# Changing a minibinder for a mycobacterial head-to-tail stopper

The target is the head-to-tail stopper from Mycobacterium sp. 852014-52144_SCH5372336, possibly a single domain of it.

Target sequence: MQLGDQTVTFVTITEGPPDRNGYPTQIRTETDVHGCLFRPIDVDEKAGLFEIATEVWKATCPPEPVALAATAAGEVKHVGLTYQIIGGVQPFYDLDGEIRHVAVVCRRQVG

Starting binder: SFKELEDYLKYGMRNPDDFRNIIEYFIREKGYSIDEAIEFLERRVKFIRENPGKKTAIQDVFSREEAIELIEEKIRDLERRR

Predicted starting complex, target first:
């Protein structure tokens, strides 16, 4: 059985130079991270039925620098869909004391 | 190997039943002895107790206290079957 064979694209959004009208611009940088598992989290929201359409997802990723540095200001993409990161990323350790994975919780963007 | 079992916990565990089922799967289908499973679990609880600032894969799902309790309960279960 092969686990963690998906690719998750991390979108880092930073502020660029102001445009000619003085408004801030955005720089969007995409970085692919291989070896991930991307799946929905079971959110028991049946009583709030409309909110079930706004699913919460979890990316379990190797501890690549872009994944470790991800924040709630960023996004992830998977299979042509964009997800808003909705929590701080958390590293997880193996029994040798090394970081083995990063968990990223996100929510599908609609519209 | 313990690496493979660690990967199952990392990717496949959502709740206490999943944890138990993964351990049993490795005993039943992957050739782990009861003693090997106990060794793995004892190493995990030792790491968790000695490293309060470092979460392991089981702590992606459970609090530190819940993780310790779940692991120790499973160790006791396996010890009865030895």
């Amino acid at each position: 059985m092969q686990l963690g064979d998906q690719t998750v694209t991390f979108v880092t959004i930073t502020e660029g130079p102001p445009d000619r009208n003085g408004y801030p611009t955005q720089i969007r940088t995409e970085t692919d991270v291989h070896g991930c598992l991307f799946r929905p989290i079971d959110v028991d929201e049946k009583a709030g039925l409309f909110e079930i359409a706004t699913e919460v997802w979890k990316a379990t990723c190797p501890p690549e620098p872009v994944a470790l540095a991800a924040t709630a200001a960023g996004e992830v993409k998977h299979v042509g869909l964009t997800y808003q990161i909705i929590g701080g990323v958390q590293p997880f350790y193996d029994l040798d004391g090394e970081i083995r994975h990063v968990a990223v919780v996100c929510r599908r963007q609609v519209g | 190997s313990f690496k493979e079992l660690e990967d199952y916990l990392k990717y496949g565990m959502r709740n206490p039943d999943d944890f138990r089922n993964i351990i049993e799967y490795f005993i039943r289908e992957k050739g782990y002895s009861i003693d090997e499973a106990i060794e793995f679990l004892e190493r995990r609880v030792k790491f968790i107790r000695e490293n309060p600032g470092k979460k392991t894969a089981i702590q992606d799902v459970f609090s530190r206290e819940e993780a310790i309790e779940l692991i120790e309960e499973k160790i006791r279960d396996l010890e009865r079957r030895r």

Every structure here is predicted, and every verdict on binding is computed from those structures rather than measured.

## 1. Y8Q/G12Q/K54L

The starting binder is the first template, meaning the best design so far. Its Tyr8 rests on target Leu3, Gly12 has no steady contact, and Lys54 lies against target Tyr93. What does Y8Q/G12Q/K54L do?

The modelled interaction gets much weaker. Neither glutamine holds a contact, while Leu54 still meets Tyr93. Losing the ring against Leu3 may contribute, but no change is isolated.

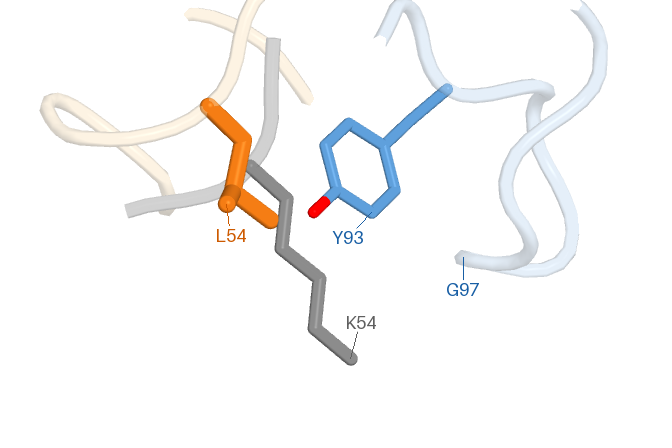
K54L near target Tyr93 and Gly97, with the old side chain gray, the new one orange and target residues blue. Only one of the repeated predictions is pictured each time, with dashes for its possible hydrogen bonds; a bond that most other predictions lack is treated as absent in the text.

## 2. E6Q

Binder Glu6, in helix 1, lies against target Arg100. What if E6Q removes its charge?

The modelled interaction weakens. Gln6 leaves Arg100 and only grazes target Asp94 and Leu95. In this template, the negative charge probably helps hold the side chain beside the arginine.

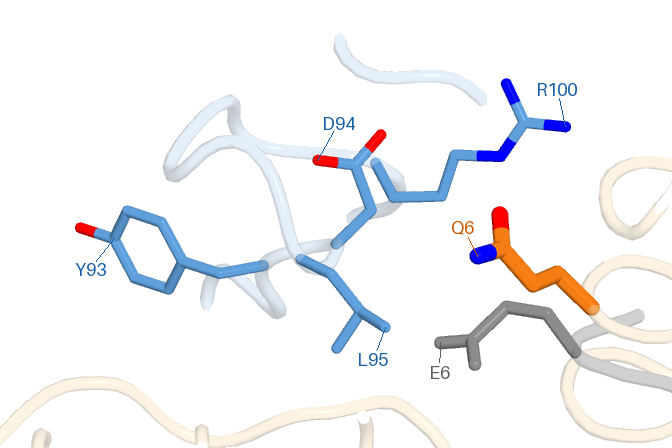
E6Q with target Asp94, Leu95 and Arg100.

## 3. K3H/R44Q/K55P

Binder Lys3 grazes target Arg100, and Arg44 rests on target Leu95. Loop residue Lys55 touches target Phe92 and forms a backbone hydrogen bond with target Tyr93. How does K3H/R44Q/K55P fare?

The modelled interaction gets stronger, and this mutant becomes the template. His3 settles against Arg100, Gln44 keeps Leu95, and Pro55 meets both aromatic residues with the backbone bond intact. Binder Glu6 and Phe40 also reach Leu95. Less positive charge near Arg100 or a stiffer loop could help, but the credit cannot be divided.

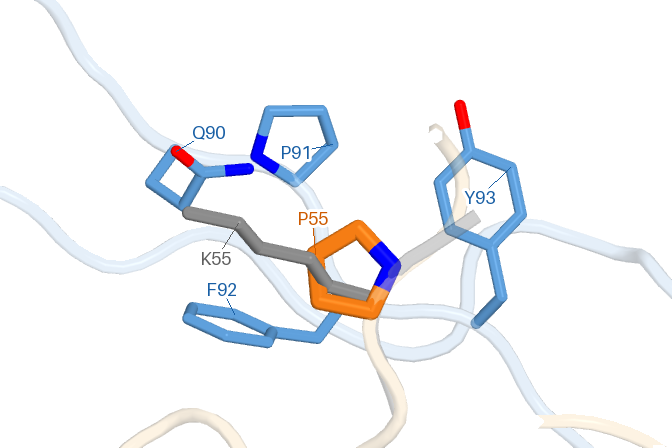
K55P beside target Pro91, Phe92 and Tyr93.

## 4. F47N

Binder Phe47, in helix 3, covers target Tyr93, Leu95 and Gly97. What follows from F47N?

The result is a weaker modelled interaction. Asn47 only brushes target Asp94 and Leu95. A small polar group probably cannot replace the ring's broad nonpolar surface, even though binder Arg43 gains a salt bridge to target Asp96.

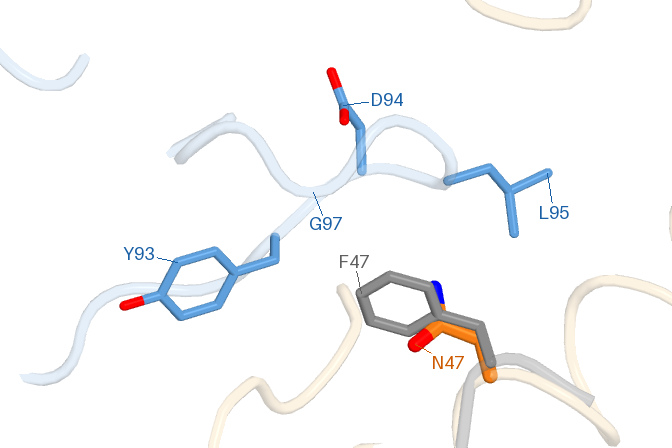
F47N among target Tyr93, Leu95 and Gly97.

## 5. R43T/F47S/A57F

Binder Arg43 and Phe47 both rest on target Leu95, while Ala57 in helix 4 skims target Phe92, Tyr93 and His101. What does R43T/F47S/A57F do?

The modelled interaction becomes far weaker. The binder has no reliable predicted placement, so new contacts cannot be read. Removing the Phe47 ring is a plausible cause, as is crowding by Phe57.

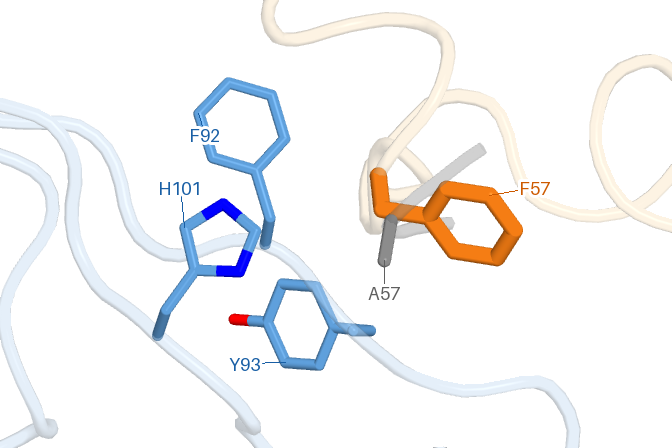
A57F with target Phe92, Tyr93 and His101.

## 6. K10H

Binder Lys10, in helix 1, touches target Thr60 and His101, with its charge near target Arg100. How does K10H compare?

It strengthens the modelled interaction and is carried forward. His10 keeps both contacts, adds target Phe92 and hydrogen-bonds to His101. Binder Asp7 also bonds to His101 as binder Asp60 lets go, and binder His3 reaches target Asp94. A mostly neutral ring probably fits here while relieving repulsion from Arg100.

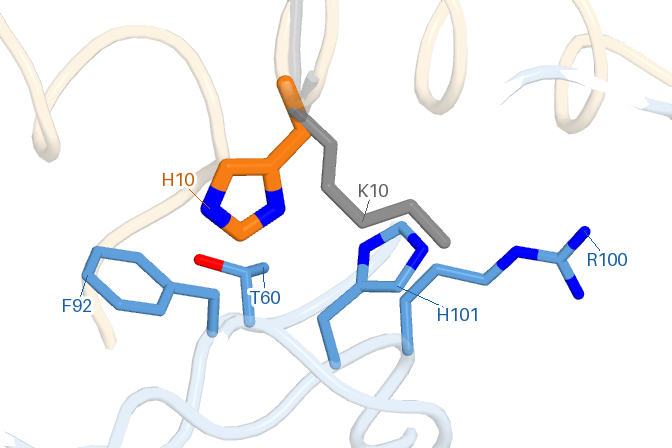
K10H among target Thr60, Phe92, Arg100 and His101.

## 7. K54I

Binder Lys54 lies along target Tyr93. What happens with the branched, nonpolar side chain of K54I?

The modelled interaction gets weaker. Ile54 still touches Tyr93, so the local contacts do not explain the loss. Farther off, binder His3 releases target Asp94 and binder Asp7 loses its bond to target His101, suggesting a shift in how the binder sits.

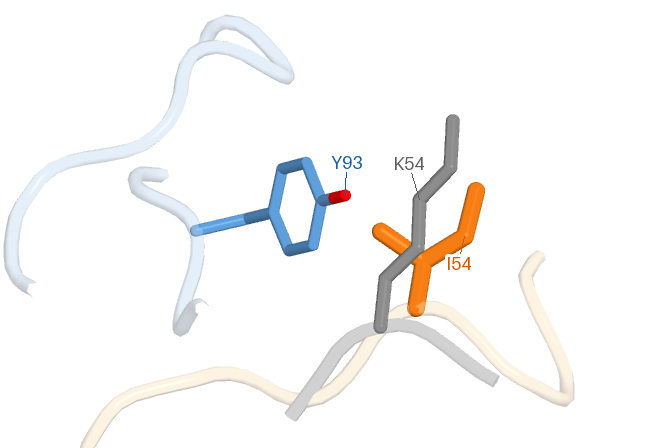
K54I next to target Tyr93.

## 8. E6R/D7A/Q44F

Binder Glu6 sits against target Asp94 and hydrogen-bonds to the backbone of target Leu95, which Gln44 also touches. Binder Asp7 forms a salt bridge with target Arg100 and bonds to target His101. What comes of E6R/D7A/Q44F?

A much weaker modelled interaction follows. Arg6 pairs with Asp94 but lies near Arg100, Ala7 holds nothing, and Phe44 stays on Leu95. Binder His3 loses Asp94 and Arg100. Trading negative for positive charge beside Arg100 is the likely problem.

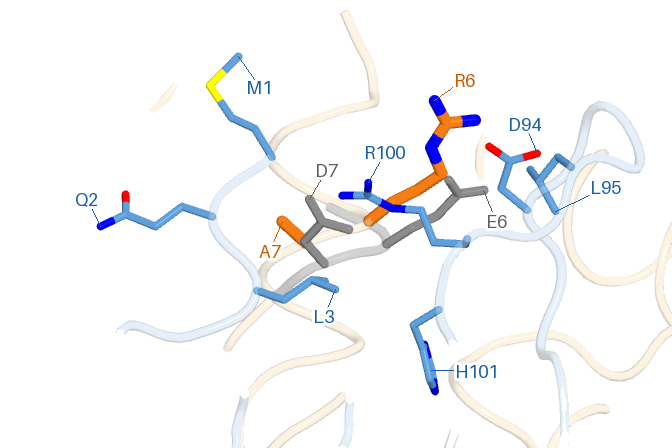
E6R and D7A near target Asp94, Leu95, Arg100 and His101.

## 9. Q44R

Binder Gln44, in helix 3, leans on target Leu95. What does restoring arginine with Q44R do?

The modelled interaction is about the same, so the template stays. Arg44 also leans on Leu95, suggesting that the side chain's stem matters more than its tip. Binder Glu6 loses its contacts as binder Phe2 gains target Asp94 and Asp96.

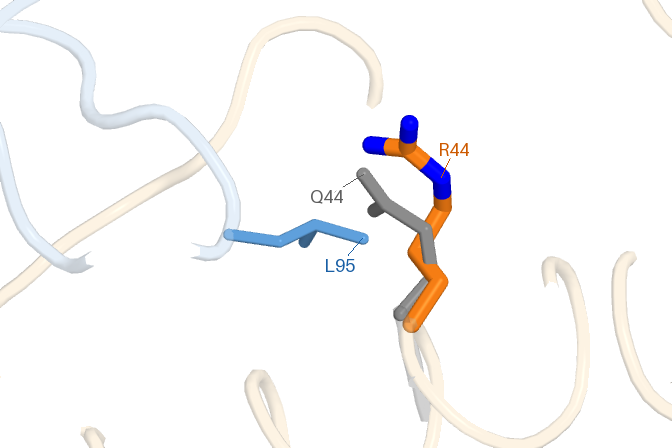
Q44R beside target Leu95.

## 10. T56L

Binder loop residue Thr56 only skims target Phe92 and Tyr93. Does the larger side chain of T56L matter?

The modelled interaction hardly moves. Leu56 does reach Tyr93, but binder Asp7 no longer nestles against target His101, and the two effects may cancel.

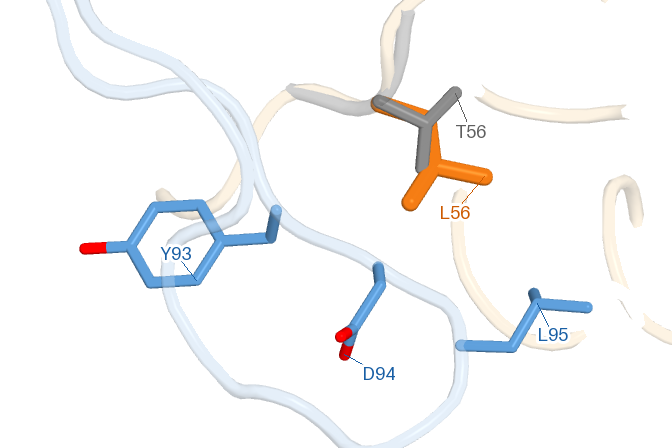
T56L near target Tyr93, Asp94 and Leu95.

## 11. E6A/R43E/Q44H

Binder Glu6, Arg43 and Gln44 all contact target Leu95. Glu6 also touches target Asp94, and Arg43 pairs with target Asp96. How does E6A/R43E/Q44H fare?

The modelled interaction holds roughly steady. Ala6 and Glu43 make only glancing contact, His44 keeps Leu95, and binder His3 loses its partners. Binder His10 gains Asp94 and target Arg100, which may compensate.

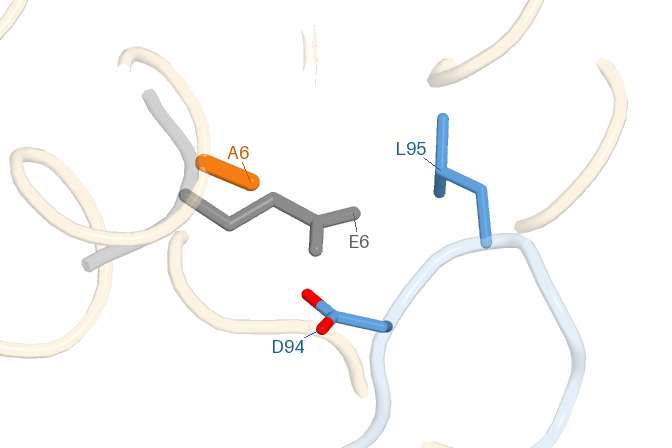
E6A with target Asp94 and Leu95.

## 12. E6A/Y8E/Y11F

Binder Glu6 meets target Asp94 and Leu95, and Tyr8 meets target Leu3. Binder Tyr11 lies among target Leu3, Gly4, Leu37, Thr60 and His101, hydrogen-bonding to His101 and the backbone of target Gly35. What does E6A/Y8E/Y11F do?

It leaves the modelled interaction essentially unchanged. Ala6 has no steady partner, Glu8 grazes Leu3, and Phe11 keeps the packing without the hydrogen bonds. The changes could each be neutral or could offset one another.

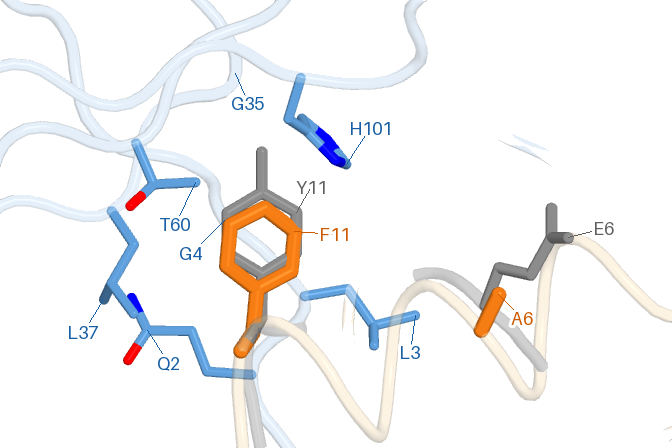
Y11F and E6A, with target Leu3, Gly35, Leu37, Thr60 and His101.

## 13. Y8W

Binder Tyr8, in helix 1, rests on target Leu3. What does the larger ring of Y8W bring?

The modelled interaction stays much as it was. Trp8 keeps Leu3 and adds target Met1, but contact with a probably mobile chain end may be worth little.

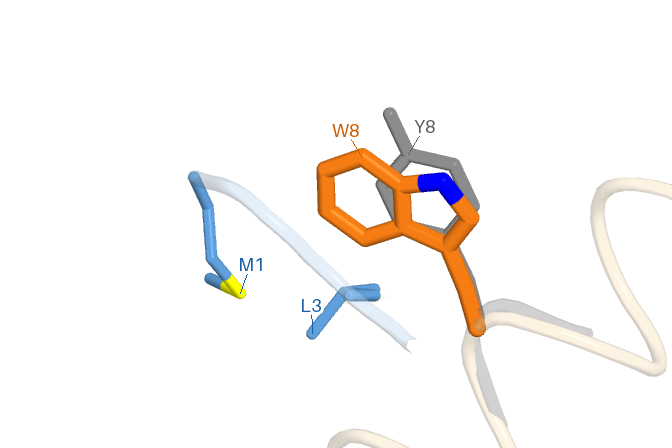
Y8W against target Met1 and Leu3.

## 14. E6R

Binder Glu6 bonds to the backbone of target Leu95, with its negative charge close to that of target Asp94. What does E6R do on its own?

The modelled interaction weakens sharply. Arg6 forms a salt bridge with Asp94 but loses the backbone bond and presses against target Arg100, displacing binder His3 there. Since mutants with alanine here hold level, the added bulk and positive charge probably cost more than the missing glutamate.

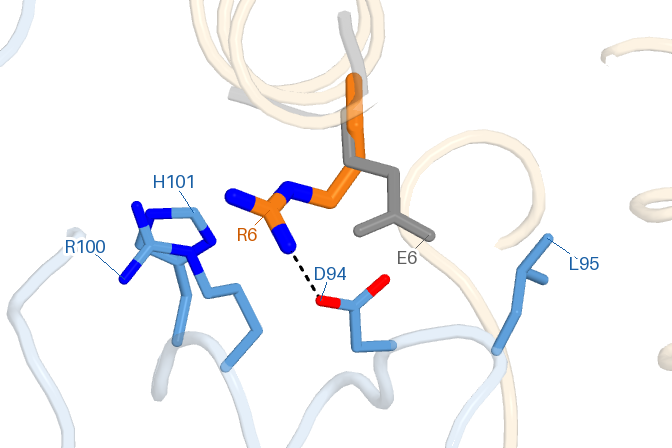
E6R with target Asp94, Leu95 and Arg100.

## 15. P55V

Binder Pro55 touches target Phe92 and Tyr93, bonding to the latter backbone to backbone. What is the effect of P55V?

There is no clear difference in the modelled interaction. Val55 touches target Gln90 and Phe92 and keeps the backbone bond, so proline's rigidity appears dispensable.

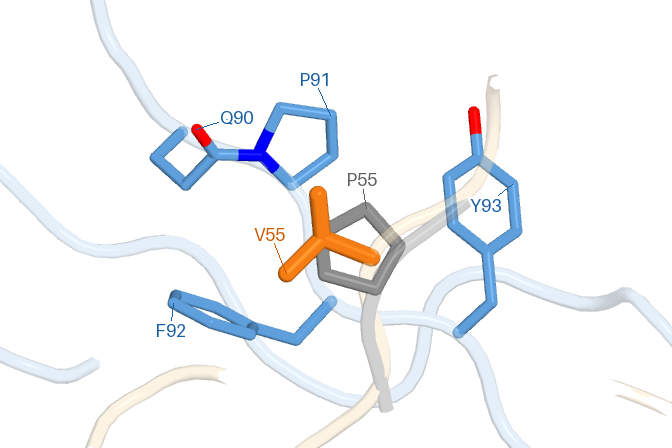
P55V along target Gln90, Phe92 and Tyr93.

## 16. Y11F

Binder Tyr11 occupies the patch around target Leu3, Leu37 and Thr60, hydrogen-bonding to target Gly35 and His101. What happens when Y11F alone removes its hydroxyl?

The modelled interaction gets stronger, making this the new template. Phe11 keeps all the packing and gives up the hydrogen bonds, and binder Asp7 also loses its bond to His101. Those made by the hydroxyl may not repay the cost of burying it. E6A/Y8E probably masks this gain in mutant 12.

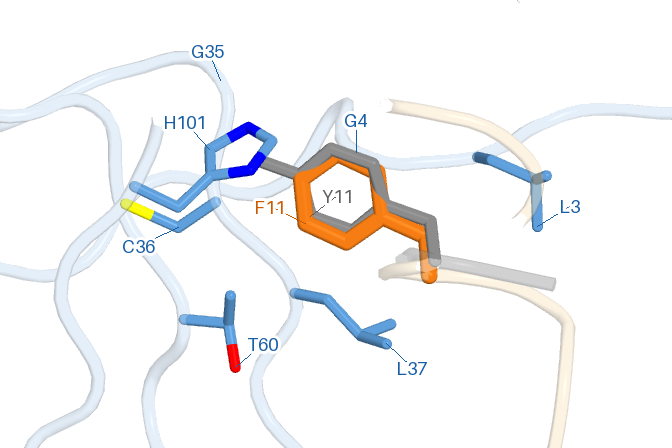
Y11F among target Leu3, Gly35, Leu37, Thr60 and His101.

## 17. Q59Y

Binder Gln59, in helix 4, brushes target Phe92. How does an aromatic ring fare in Q59Y?

This mutant's modelled interaction is weaker. Tyr59 makes the same glancing contact, which leaves the loss unexplained.

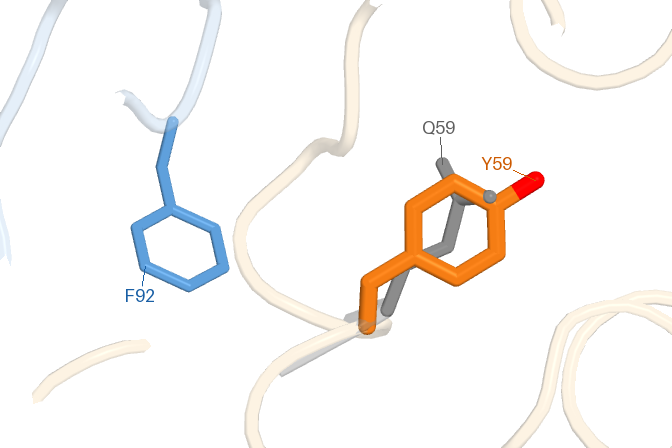
Q59Y near target Phe92.

## 18. G12M/F47L/K54V

Binder Gly12 grazes target Leu3, Phe47 covers target Tyr93, Leu95 and Gly97, and Lys54 touches Tyr93. What does G12M/F47L/K54V do?

It weakens the modelled interaction. Met12 gains a firmer contact with Leu3 and Val54 keeps Tyr93, but Leu47 reaches only Leu95. Earlier single changes at 47 and 54 make either position a plausible cause.

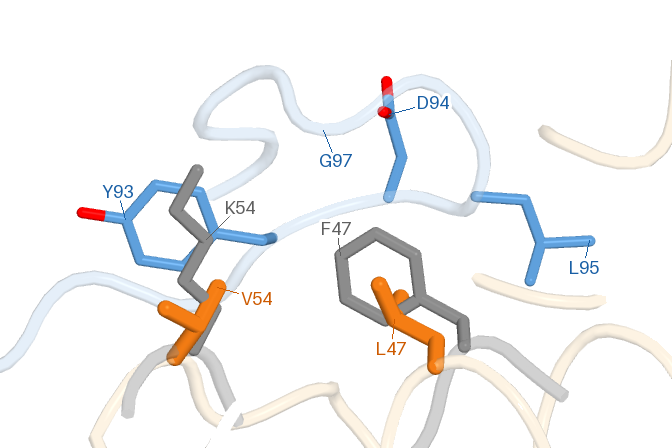
F47L and K54V near target Tyr93, Leu95 and Gly97.

## What the target wants

The best design is mutant 16, carrying K3H/K10H/Y11F/R44Q/K55P. Its modelled interaction is much stronger than the starting binder's, and its interface is confidently predicted.

Final binder: SFHELEDYLHFGMRNPDDFRNIIEYFIREKGYSIDEAIEFLERQVKFIRENPGKPTAIQDVFSREEAIELIEEKIRDLERRR

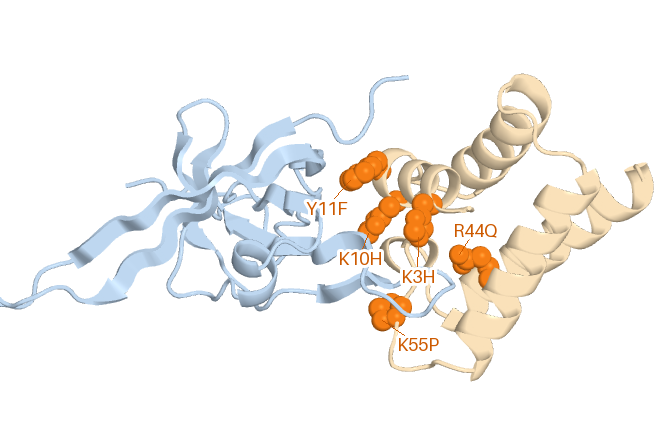
The final complex, with the target pale blue, the binder pale orange and changed side chains as orange spheres.

In binder helix 1, the predictions favor phenylalanine over tyrosine at 11, against target Leu3 and Leu37, and histidine over lysine at 10, beside target Phe92 and His101. Near target Arg100, they favor little positive charge: the best design has His3, Glu6 and Asp7, and arginine at 6 is the clearest thing to avoid.

Against target Tyr93, Leu95 and Gly97, they favor keeping binder Phe47, since every mutant with a smaller residue there has a weaker modelled interaction. They also prefer lysine to the nonpolar residues tried at 54, and glutamine to tyrosine at 59. Binder position 55 keeps its backbone bond to Tyr93 with proline or valine, position 44 accepts glutamine or arginine, and extra bulk at 8 or 56 brings no predicted gain.